# Side-chain changes in a nanobody directed at an actinomycete nitroreductase

The site on this nitroreductase family protein from Actinomycetes poses a problem of mixed chemistry. Aromatic rings and prolines lie among amides, charged groups and exposed loop backbone, so a binder must cover nonpolar surface without stranding polar groups. The binder here is a 115-residue nanobody (VHH). All structures and binding effects below are inferred by computation, and none is observed experimentally.

Target sequence: MTEISKIISGRWSPREYDPDFSISSEEMNQLLEAARWAPSAMNTQEWWFVPGIRGDKNYEVLRRAVAGFSDWALDASGLILNIHQEYPSRHGLDFGPYDLGSAVQNMLLQAEVMGLHMRPFATFDRELVSREFQIAAPYVPFTMCTVGKAPAGLTKDRERKPLQQLLWENHQA

Starting nanobody: QVQLQESGGGLVQAGGSLRLSCAASGSNFSFNDWTWYRQAPGKQREWVATMFFNGFTFYASSVEGRFTLSRDNAKNTVYLQMNSLKPEDTAVYYCNLLKPPKQYWGQGTQVTVSS

Modelled complex:
């Protein structure tokens, strides 16, 4: 058995949030600071975020983009739109979504440290957010995150493939 | 208010060189990326090159080795040195600057490469 940090193994993505919990702007800034320290190809940091806290102008736009697409997310205290830059690839690779994923993962782990819960998701009105936030090519509204607190007593064990099944082995019979 | 002005376009023989400039005003741009696009008649605008805030540069394969980005931070200006020009490089060249939540575009400068 391989031991790892409980922050990594213990975090999970809730489908419900306490609608009475309110994240502070300081807590949101801590999540964004964690994202800021993620690695990126050649340190180009081609990621951007639109954070919204329930009651602010960004949140009102983001909740309209979520409504009818991911209604479970509407109880979250915060919504974050995750944006990357799309470039013609280097050596056939586009690192935009890859680097954004690193930044988002830092946020997820930071949230766990802070006793918050986050869920990344991809089902929302991209045309609405692009129009309202003036996001145009080469920038892509890729995913969103909810942030808040799950109701007490909710946990979920997650099934994970055995470690050996992640290894790409070139063993011929 | 952020404004971009391209300059340095013109008519040049194949094999020649031009240097384009994009000067920005109205803000501090030390953490912003600069991109050149071009658009030939009847074609869609295509990406040419990007200078990231940290000085790294990426080039489209069609121009790599021939075009070089540089900048002068004191003048808020990015330069595109275009060498070994080909007729296929004929286009209006546009400068783009991302300063979230907005992208800013210049008016464009015509480059014409004759054979």
């Amino acid at each position: 058995m391989t031991e790892i940090s409980k922050i990594i193994s213990g975090r999970w993505s809730p489908r419900e949030y306490d609608p009475d919990f309110s994240i502070s702007s300081e807590e949101m800034n801590q999540l964004l600071e964690a994202a800021r320290w993620a690695p990126s190809a050649m340190n180009t940091q081609e990621w951007w975020f639109v954070p919204g806290i329930r009651g602010d102008k960004n949140y009102e736009v983001l909740r309209r983009a979520v409504a009818g697409f991911s209604d479970w997310a509407l109880d979250a205290s915060g919504l974050i739109l995750n944006i990357h830059q799309e470039y013609p690839s280097r050596h056939g690779l586009d690192f935009g979504p890859y680097d954004l994923g690193s930044a988002v993962q830092n946020m997820l782990l930071q949230a766990e440290v802070m006793g918050l819960h986050m869920r990344p998701f991809a089902t929302f009105d991209r045309e609405l957010v692009s129009r309202e936030f003036q996001i145009a090519a080469p920038y892509v509204p890729f995913t969103m995150c909810t942030v808040g607190k799950a109701p007490a007593g909710l946990t979920k064990d997650r099934e994970r493939k055995p470690l050996q099944q992640l290894l790409w082995e070139n063993h011929q019979a | 208010q952020v404004q971009l002005q391209e300059s340095g376009g013109g008519l040049v023989q194949a094999g020649g060189s031009l240097r384009l400039s994009c000067a920005a005003s109205g803000s501090n741009f030390s953490f912003n990326d600069w991109t050149w696009y071009r658009q030939a008649p009847g074609k869609q605008r295509e990406w040419v090159a990007t200078m990231f805030f940290n000085g790294f540069t990426f080039y489209a394969s069609s121009v790599e080795g021939r075009f070089t980005l540089s900048r002068d931070n004191a003048k808020n200006t990015v330069y595109l040195q275009m060498n070994s020009l080909k007729p296929e490089d004929t286009a209006v060249y546009y400068c783009n600057l991302l300063k979230p939540p907005k992208q800013y575009w210049g008016q464009g400068t015509q480059v014409t490469v004759s054979s």

Numbering is sequential along each chain and follows no antibody scheme. Changed positions always belong to the nanobody. Each mutant is built on and compared with the incumbent, the best design so far, and its changes carry forward only if it replaces that design.

## F56V

F56, in CDR2, rests against target M42. The F56V variant is predicted to leave the nanobody better able to bind, and it becomes the incumbent. Valine keeps M42 and also meets target T44, suggesting that a compact, branched side chain fits this loop more closely.

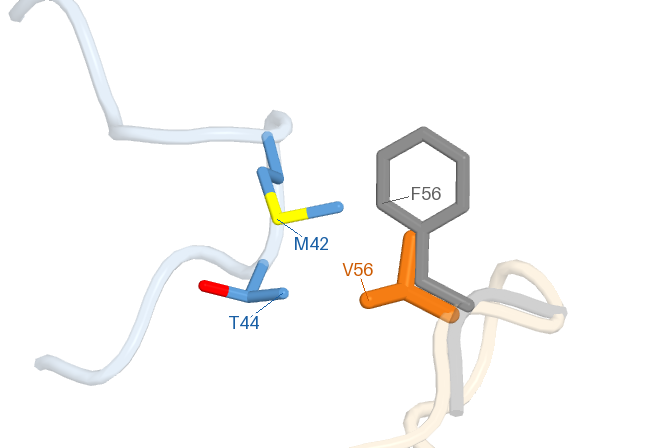
F56V is shown near target M42 and T44, with the old side chain gray, the new one orange and target residues blue. These views use one predicted model apiece and draw its polar contacts as dashes; the text goes by what most predictions agree on, which may be fewer bonds.

## F52R+F58N+Y59F+P100A

In CDR2, F52 lies against target T44, E46 and Y87, F58 covers M42, Y87 and R90, and Y59 grazes R90. P100 in CDR3 grazes target W48. The combination is expected to weaken binding. The nanobody shifts, R52 hydrogen-bonds to target Q85, and N58 retains only Y87. Losing the rings at 52 and 58 may outweigh the new bond.

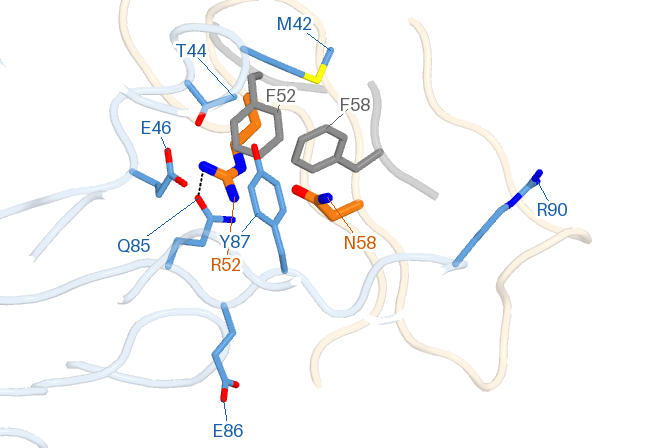
F52R and F58N are shown with target M42, T44, E46, Q85, Y87 and R90.

## Q103E

Q103, in CDR3, leans on target Y139. For predicted binding, Q103E is likely a setback. Glutamate makes no persistent contact, perhaps because a carboxylate is costlier than an amide to withdraw from water beside an aromatic ring.

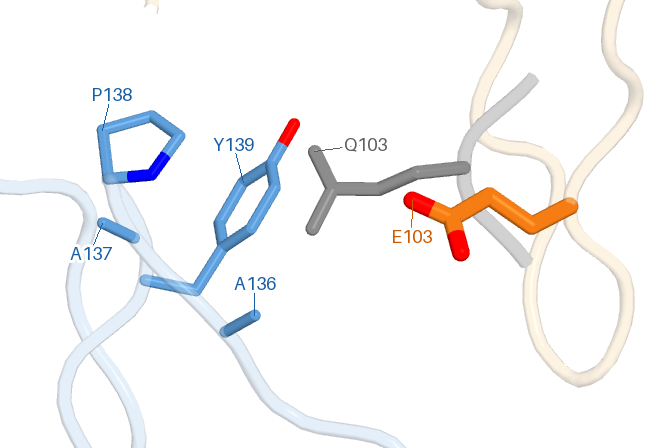
Q103E is shown beside target A137, P138 and Y139.

## F53W+N54L+Q103W

In CDR2, F53 sits on target T44 and Q45, and N54 hydrogen-bonds to the backbone of target M42 and N43. Q103 contacts target Y139. The predicted effect on binding is strongly detrimental. No reliable complex emerges. Leucine cannot make the asparagine's bonds, but either tryptophan could also contribute.

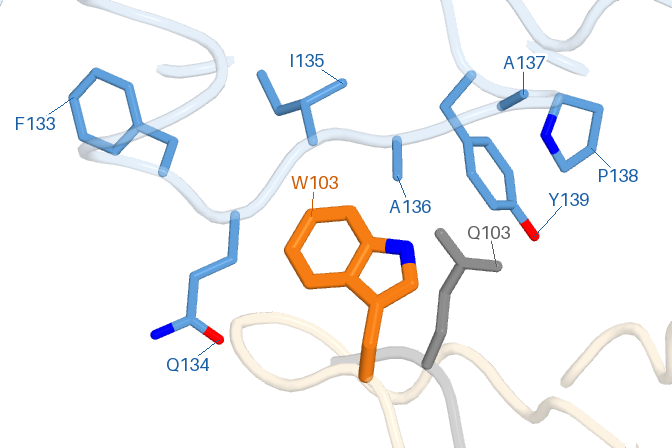
Q103W is shown against the target stretch from F133 to Y139.

## D33Y

D33, in CDR1, only brushes target W48. In terms of predicted binding, D33Y is a large step backward from the incumbent. The model cannot place this mutant with confidence. So light a starting contact does not explain the loss, although there may be too little room for a ring.

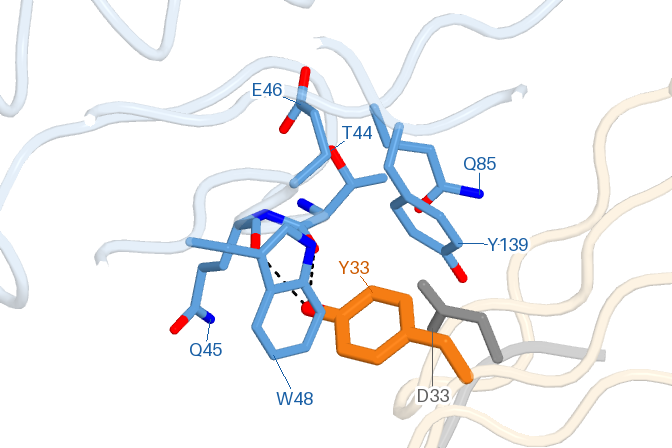
D33Y is shown among target T44, E46, W48, Q85 and Y139.

## N32V+F58H+Y59T+L98Q

N32 in CDR1 has no stable partner. F58 covers target M42, Y87 and R90, Y59 grazes R90, and L98 in CDR3 lies on target W48 and Y139. This variant is predicted to bind better and becomes the incumbent.

H58 keeps a ring against Y87 and R90 while hydrogen-bonding to target E46 and R90. T59 pairs backbone to backbone with target H91. Q98 meets target P138 and hydrogen-bonds to Y139, while V32 remains unengaged. Adding polar bonds while retaining packing plausibly helps, although no single change can be credited.

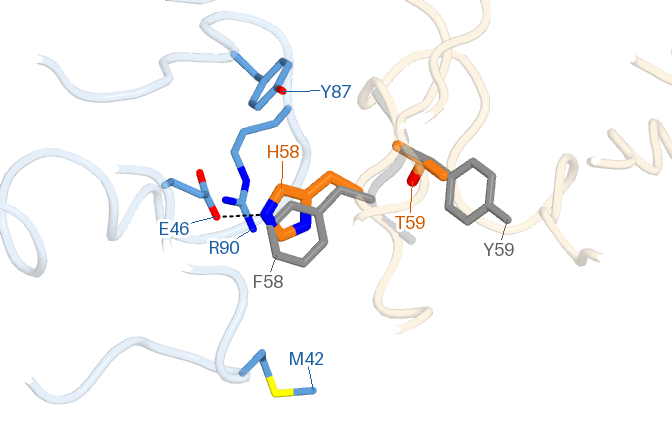
F58H and Y59T are shown with target M42, E46, Y87 and R90.

## D33H+H58W+Q98I+P100M

D33 now grazes target Q85, and H58 bonds to target E46 and R90. Q98 bonds to target Y139, and P100 rests on W48 and Y139. These changes are expected to weaken binding greatly. H33 gains a bond to the backbone of target T44, but W58 and I98 lose their predecessors' hydrogen bonds, and nanobody T59 and S61 release the target backbone. The added packing against target W48 apparently cannot compensate.

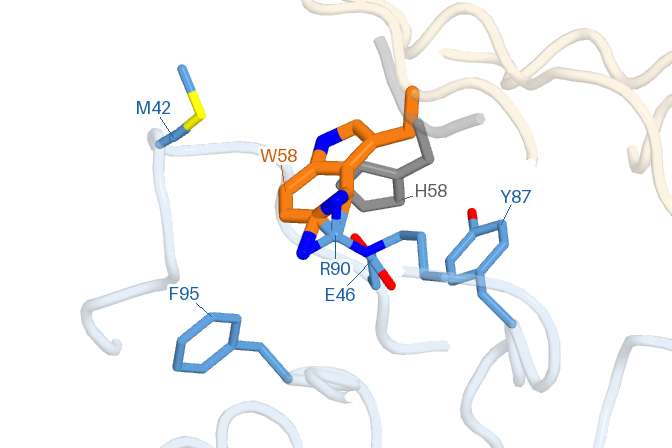
H58W is shown near target M42, E46, Y87, R90 and F95.

## F52A+N54Q+P100I

F52 covers target T44, E46 and Y87, N54 bonds to the backbone of M42 and N43, and P100 meets W48 and Y139. The mutant is likely a severe setback for predicted binding. No dependable arrangement is found. Alanine removes a ring, glutamine lengthens the amide's reach, and isoleucine relaxes a loop constraint, any of which could matter.

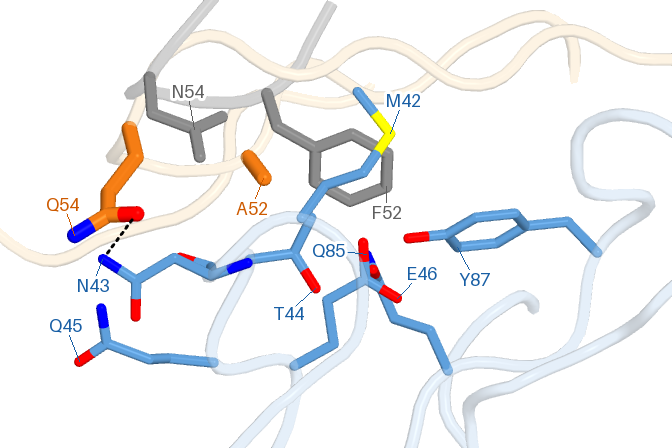
N54Q and F52A are shown with target M42, N43, T44, E46 and Y87.

## H58R

H58 lies against target Y87 and R90 and bonds to E46 and R90. The computed effect of H58R on binding is strongly detrimental. Arginine forms a salt bridge with E46 and a hydrogen bond to Y87, but the nanobody moves, separating its F52 from Y87 and its T59 from target H91. A long cation near R90 may be hard to accommodate without disturbing the surrounding contacts.

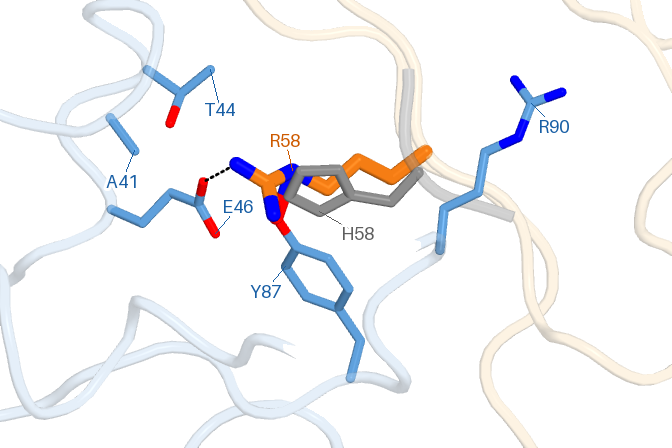
H58R is shown with target T44, E46, Y87 and R90.

## F53L

F53 rests on target T44 and Q45. In terms of modelled binding, F53L falls far behind the incumbent. The complex is no longer predicted with confidence. Leucine is also hydrophobic, so nonpolar character alone seems insufficient here, but the contacts do not establish why.

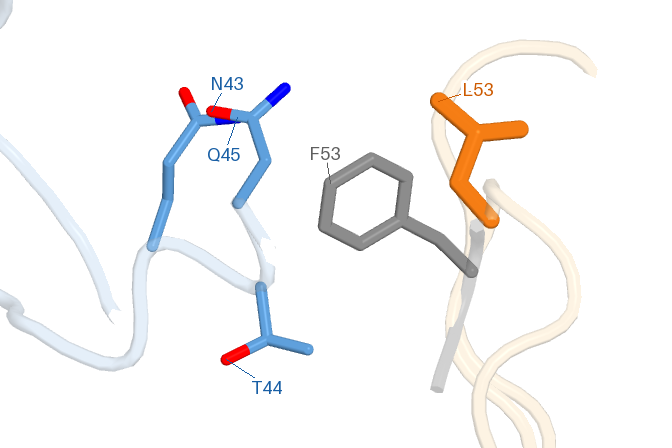
F53L is shown beside target N43, T44 and Q45.

## F52A+F53I+N54G

These consecutive CDR2 residues together engage target M42 through E46, along with Y87. The variant is predicted to be much less able to bind. It has no well-defined docking position, plausibly because the loop loses its rings and its hydrogen-bonding amide at once.

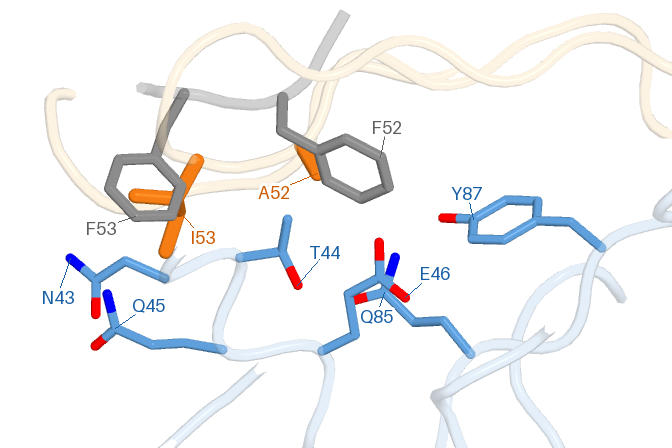
F52A and F53I are shown with target T44, Q45, E46 and Y87.

## F52V+H58K+P101A

F52 covers target T44, E46 and Y87, H58 bonds to E46 and R90, and P101 in CDR3 skims target F133 and Q134. The combination is expected to weaken binding sharply. The nanobody shifts, V52 retains only T44, and A101 disengages. K58 forms a salt bridge with E46 but approaches R90, so repulsion may compound the lost packing.

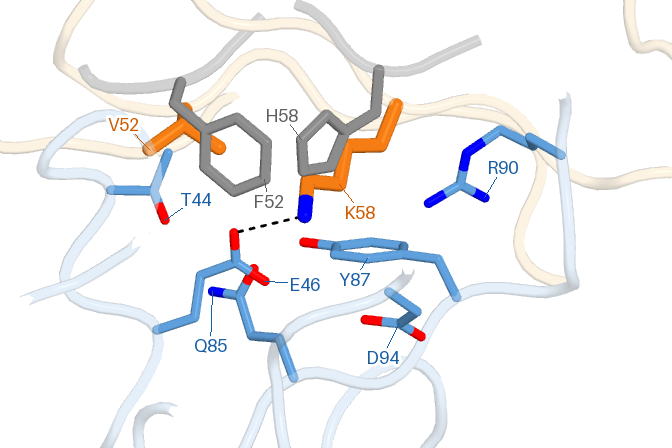
H58K and F52V are shown with target T44, E46, Y87 and R90.

## N54L

N54 hydrogen-bonds to the backbone of target M42 and N43. N54L is likely a major setback for predicted binding. The model finds no trustworthy complex. Leucine is similar in size but cannot hydrogen-bond through its side chain, suggesting that the amide anchors CDR2. This change could by itself account for the result of F53W+N54L+Q103W.

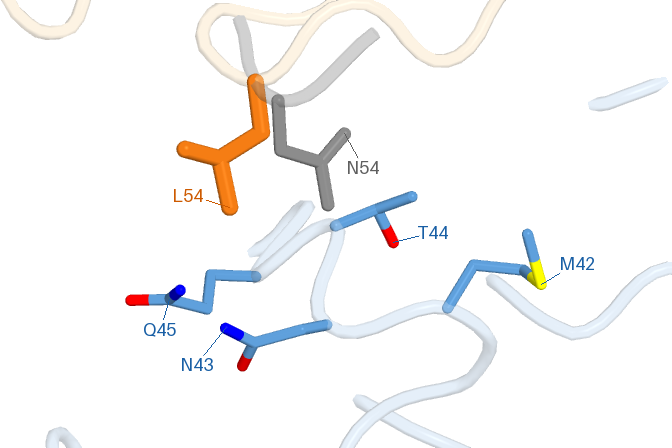
N54L is shown beside target M42, N43, T44 and Q45.

## T35L+F52H+T59M

T35 in CDR1 has no lasting contact, F52 covers target T44, E46 and Y87, and T59 pairs with the backbone of target H91. The predicted effect on binding is favorable, and this mutant becomes the incumbent.

L35 reaches target P138 and Y139, while H52 preserves the phenylalanine's packing and adds a hydrogen bond to E46. The nanobody repositions, with framework Y37 bonding to the backbone of target A137 and framework W47 meeting target P88 and P138. M59 gives up the H91 bond, and W47 and H58 leave target R90. The new contacts apparently outweigh these losses, though the changes' separate contributions are unresolved.

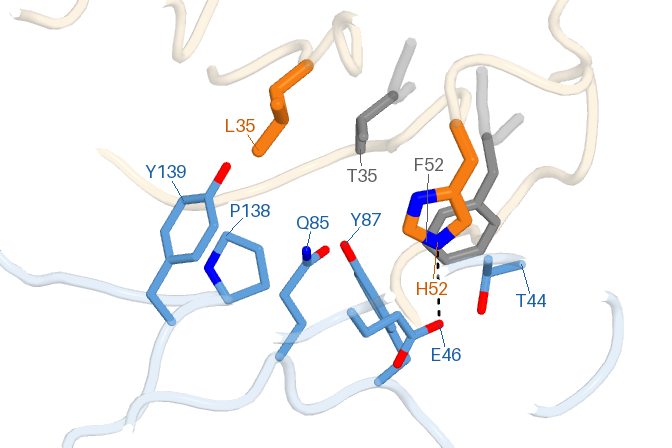
F52H and T35L are shown with target T44, E46, Y87, P138 and Y139.

## F53P

F53 still lies on target T44 and Q45. In terms of predicted binding, F53P is neither a clear gain nor a clear loss, and the incumbent stays. Proline makes no sustained contact and H52 leaves target Y87, but D33 bonds to target Q85 and W47 reaches target A137, perhaps compensating. The contrast with F53L could reflect proline's rigidity or the different background.

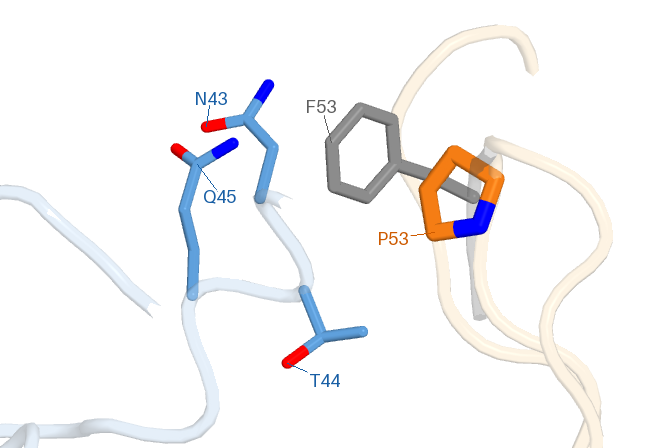
F53P is shown beside target N43, T44 and Q45.

## H52Y+F53I+V56Y+Q103E

H52 bonds to target E46, F53 lies on T44 and Q45, V56 meets M42 and T44, and Q103 now only skims Q134. This variant is predicted to be far less able to bind. Its placement is uncertain. The tyrosines may crowd the target loop, but the cause is not isolated.

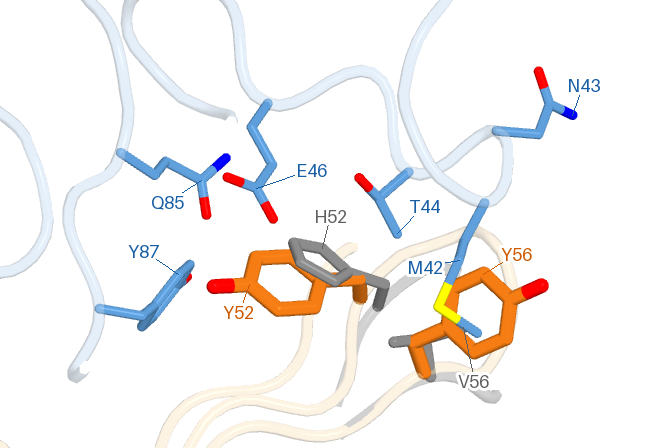
H52Y and V56Y are overlaid on the earlier design's pose, near target M42, T44, E46 and Y87.

## L35V+H58K+Q103H

L35 contacts target P138 and Y139, H58 bonds to E46 and rests on Y87, and Q103 skims Q134. The changes are expected to weaken binding substantially. V35 and H103 find no consistent partner. K58 forms a salt bridge with E46, but the nanobody shifts, and both K58 and H52 are parted from Y87. H52 also loses its E46 bond, so the charge pair again seems to come at the expense of fit.

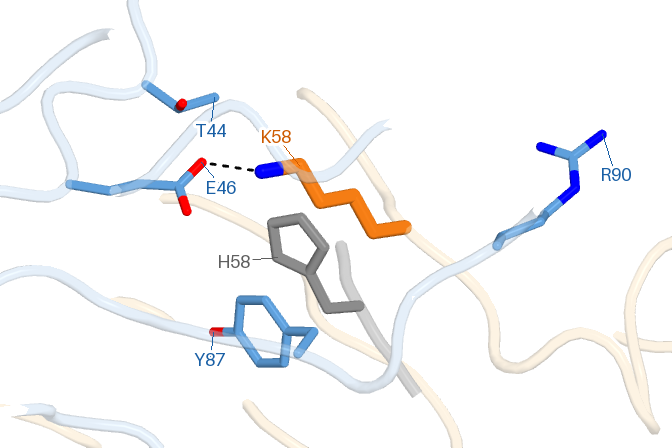
H58K is shown with target T44, E46, Y87 and R90.

## H52T+N54Q+H58V

Both histidines bond to target E46 and lie against Y87, while N54 holds the backbone of M42 and N43. The mutant is likely a large setback for predicted binding. No credible complex results, possibly because the shorter replacements cannot span E46 and Y87, or because glutamine misplaces the amide.

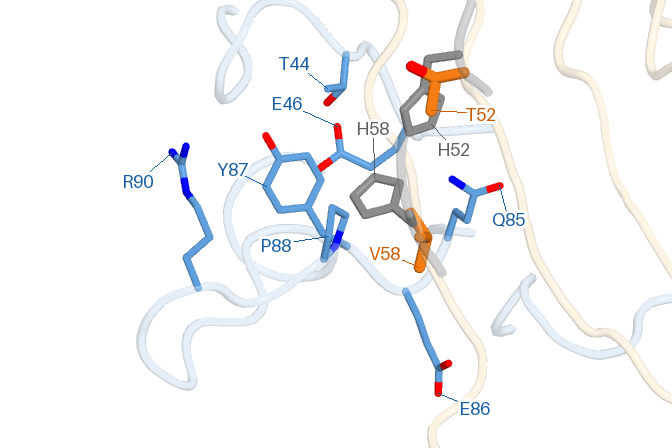
H52T and H58V are shown with target T44, E46, Y87 and R90.

## The resulting design and what the site favors

The best design overall carries N32V+T35L+F52H+F56V+F58H+Y59M+L98Q. Its interface is modelled with confidence, and it is predicted to bind far better than the starting nanobody.

Final nanobody: QVQLQESGGGLVQAGGSLRLSCAASGSNFSFVDWLWYRQAPGKQREWVATMHFNGVTHMASSVEGRFTLSRDNAKNTVYLQMNSLKPEDTAVYYCNLQKPPKQYWGQGTQVTVSS

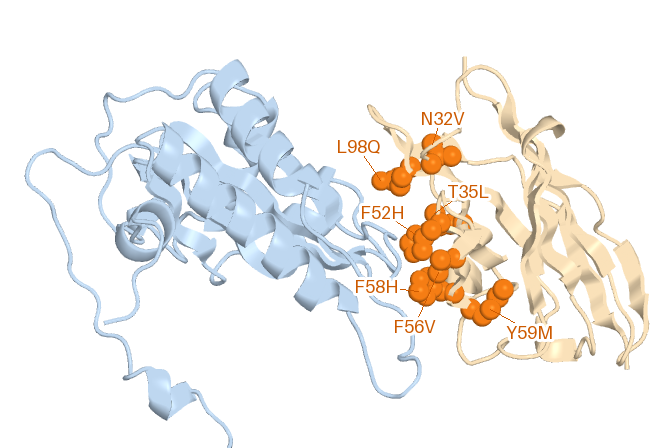
The final complex is shown with the target pale blue, the nanobody pale orange and the side chains that differ from the start as orange spheres.

The predictions favor an interface led by CDR2, with asparagine at 54 bonding to the backbone of target M42 and N43, and a compact valine at 56 against M42 and T44. At 52 and 58 they favor histidines, whose rings lie on target Y87 while bonding to E46, although both arrived alongside other changes. Position 53 accepts phenylalanine, or proline in the final background.

On the adjoining patch, the favored design sets L35, Q98 and P100 against the surface formed by target W48, P138 and Y139. Framework Y37, W47 and T50 add contacts with the backbone of target A137 and with Y87, P88 and P138.

Single changes argue against leucine at 53 or 54, tyrosine at 33, glutamate at 103 and arginine at 58. Lysine at 58 and non-ring residues at 52 also fare poorly, though only combinations test them. Overall, the predictions favor side chains that combine close packing with hydrogen bonding over added bulk or a salt bridge that displaces its neighbors.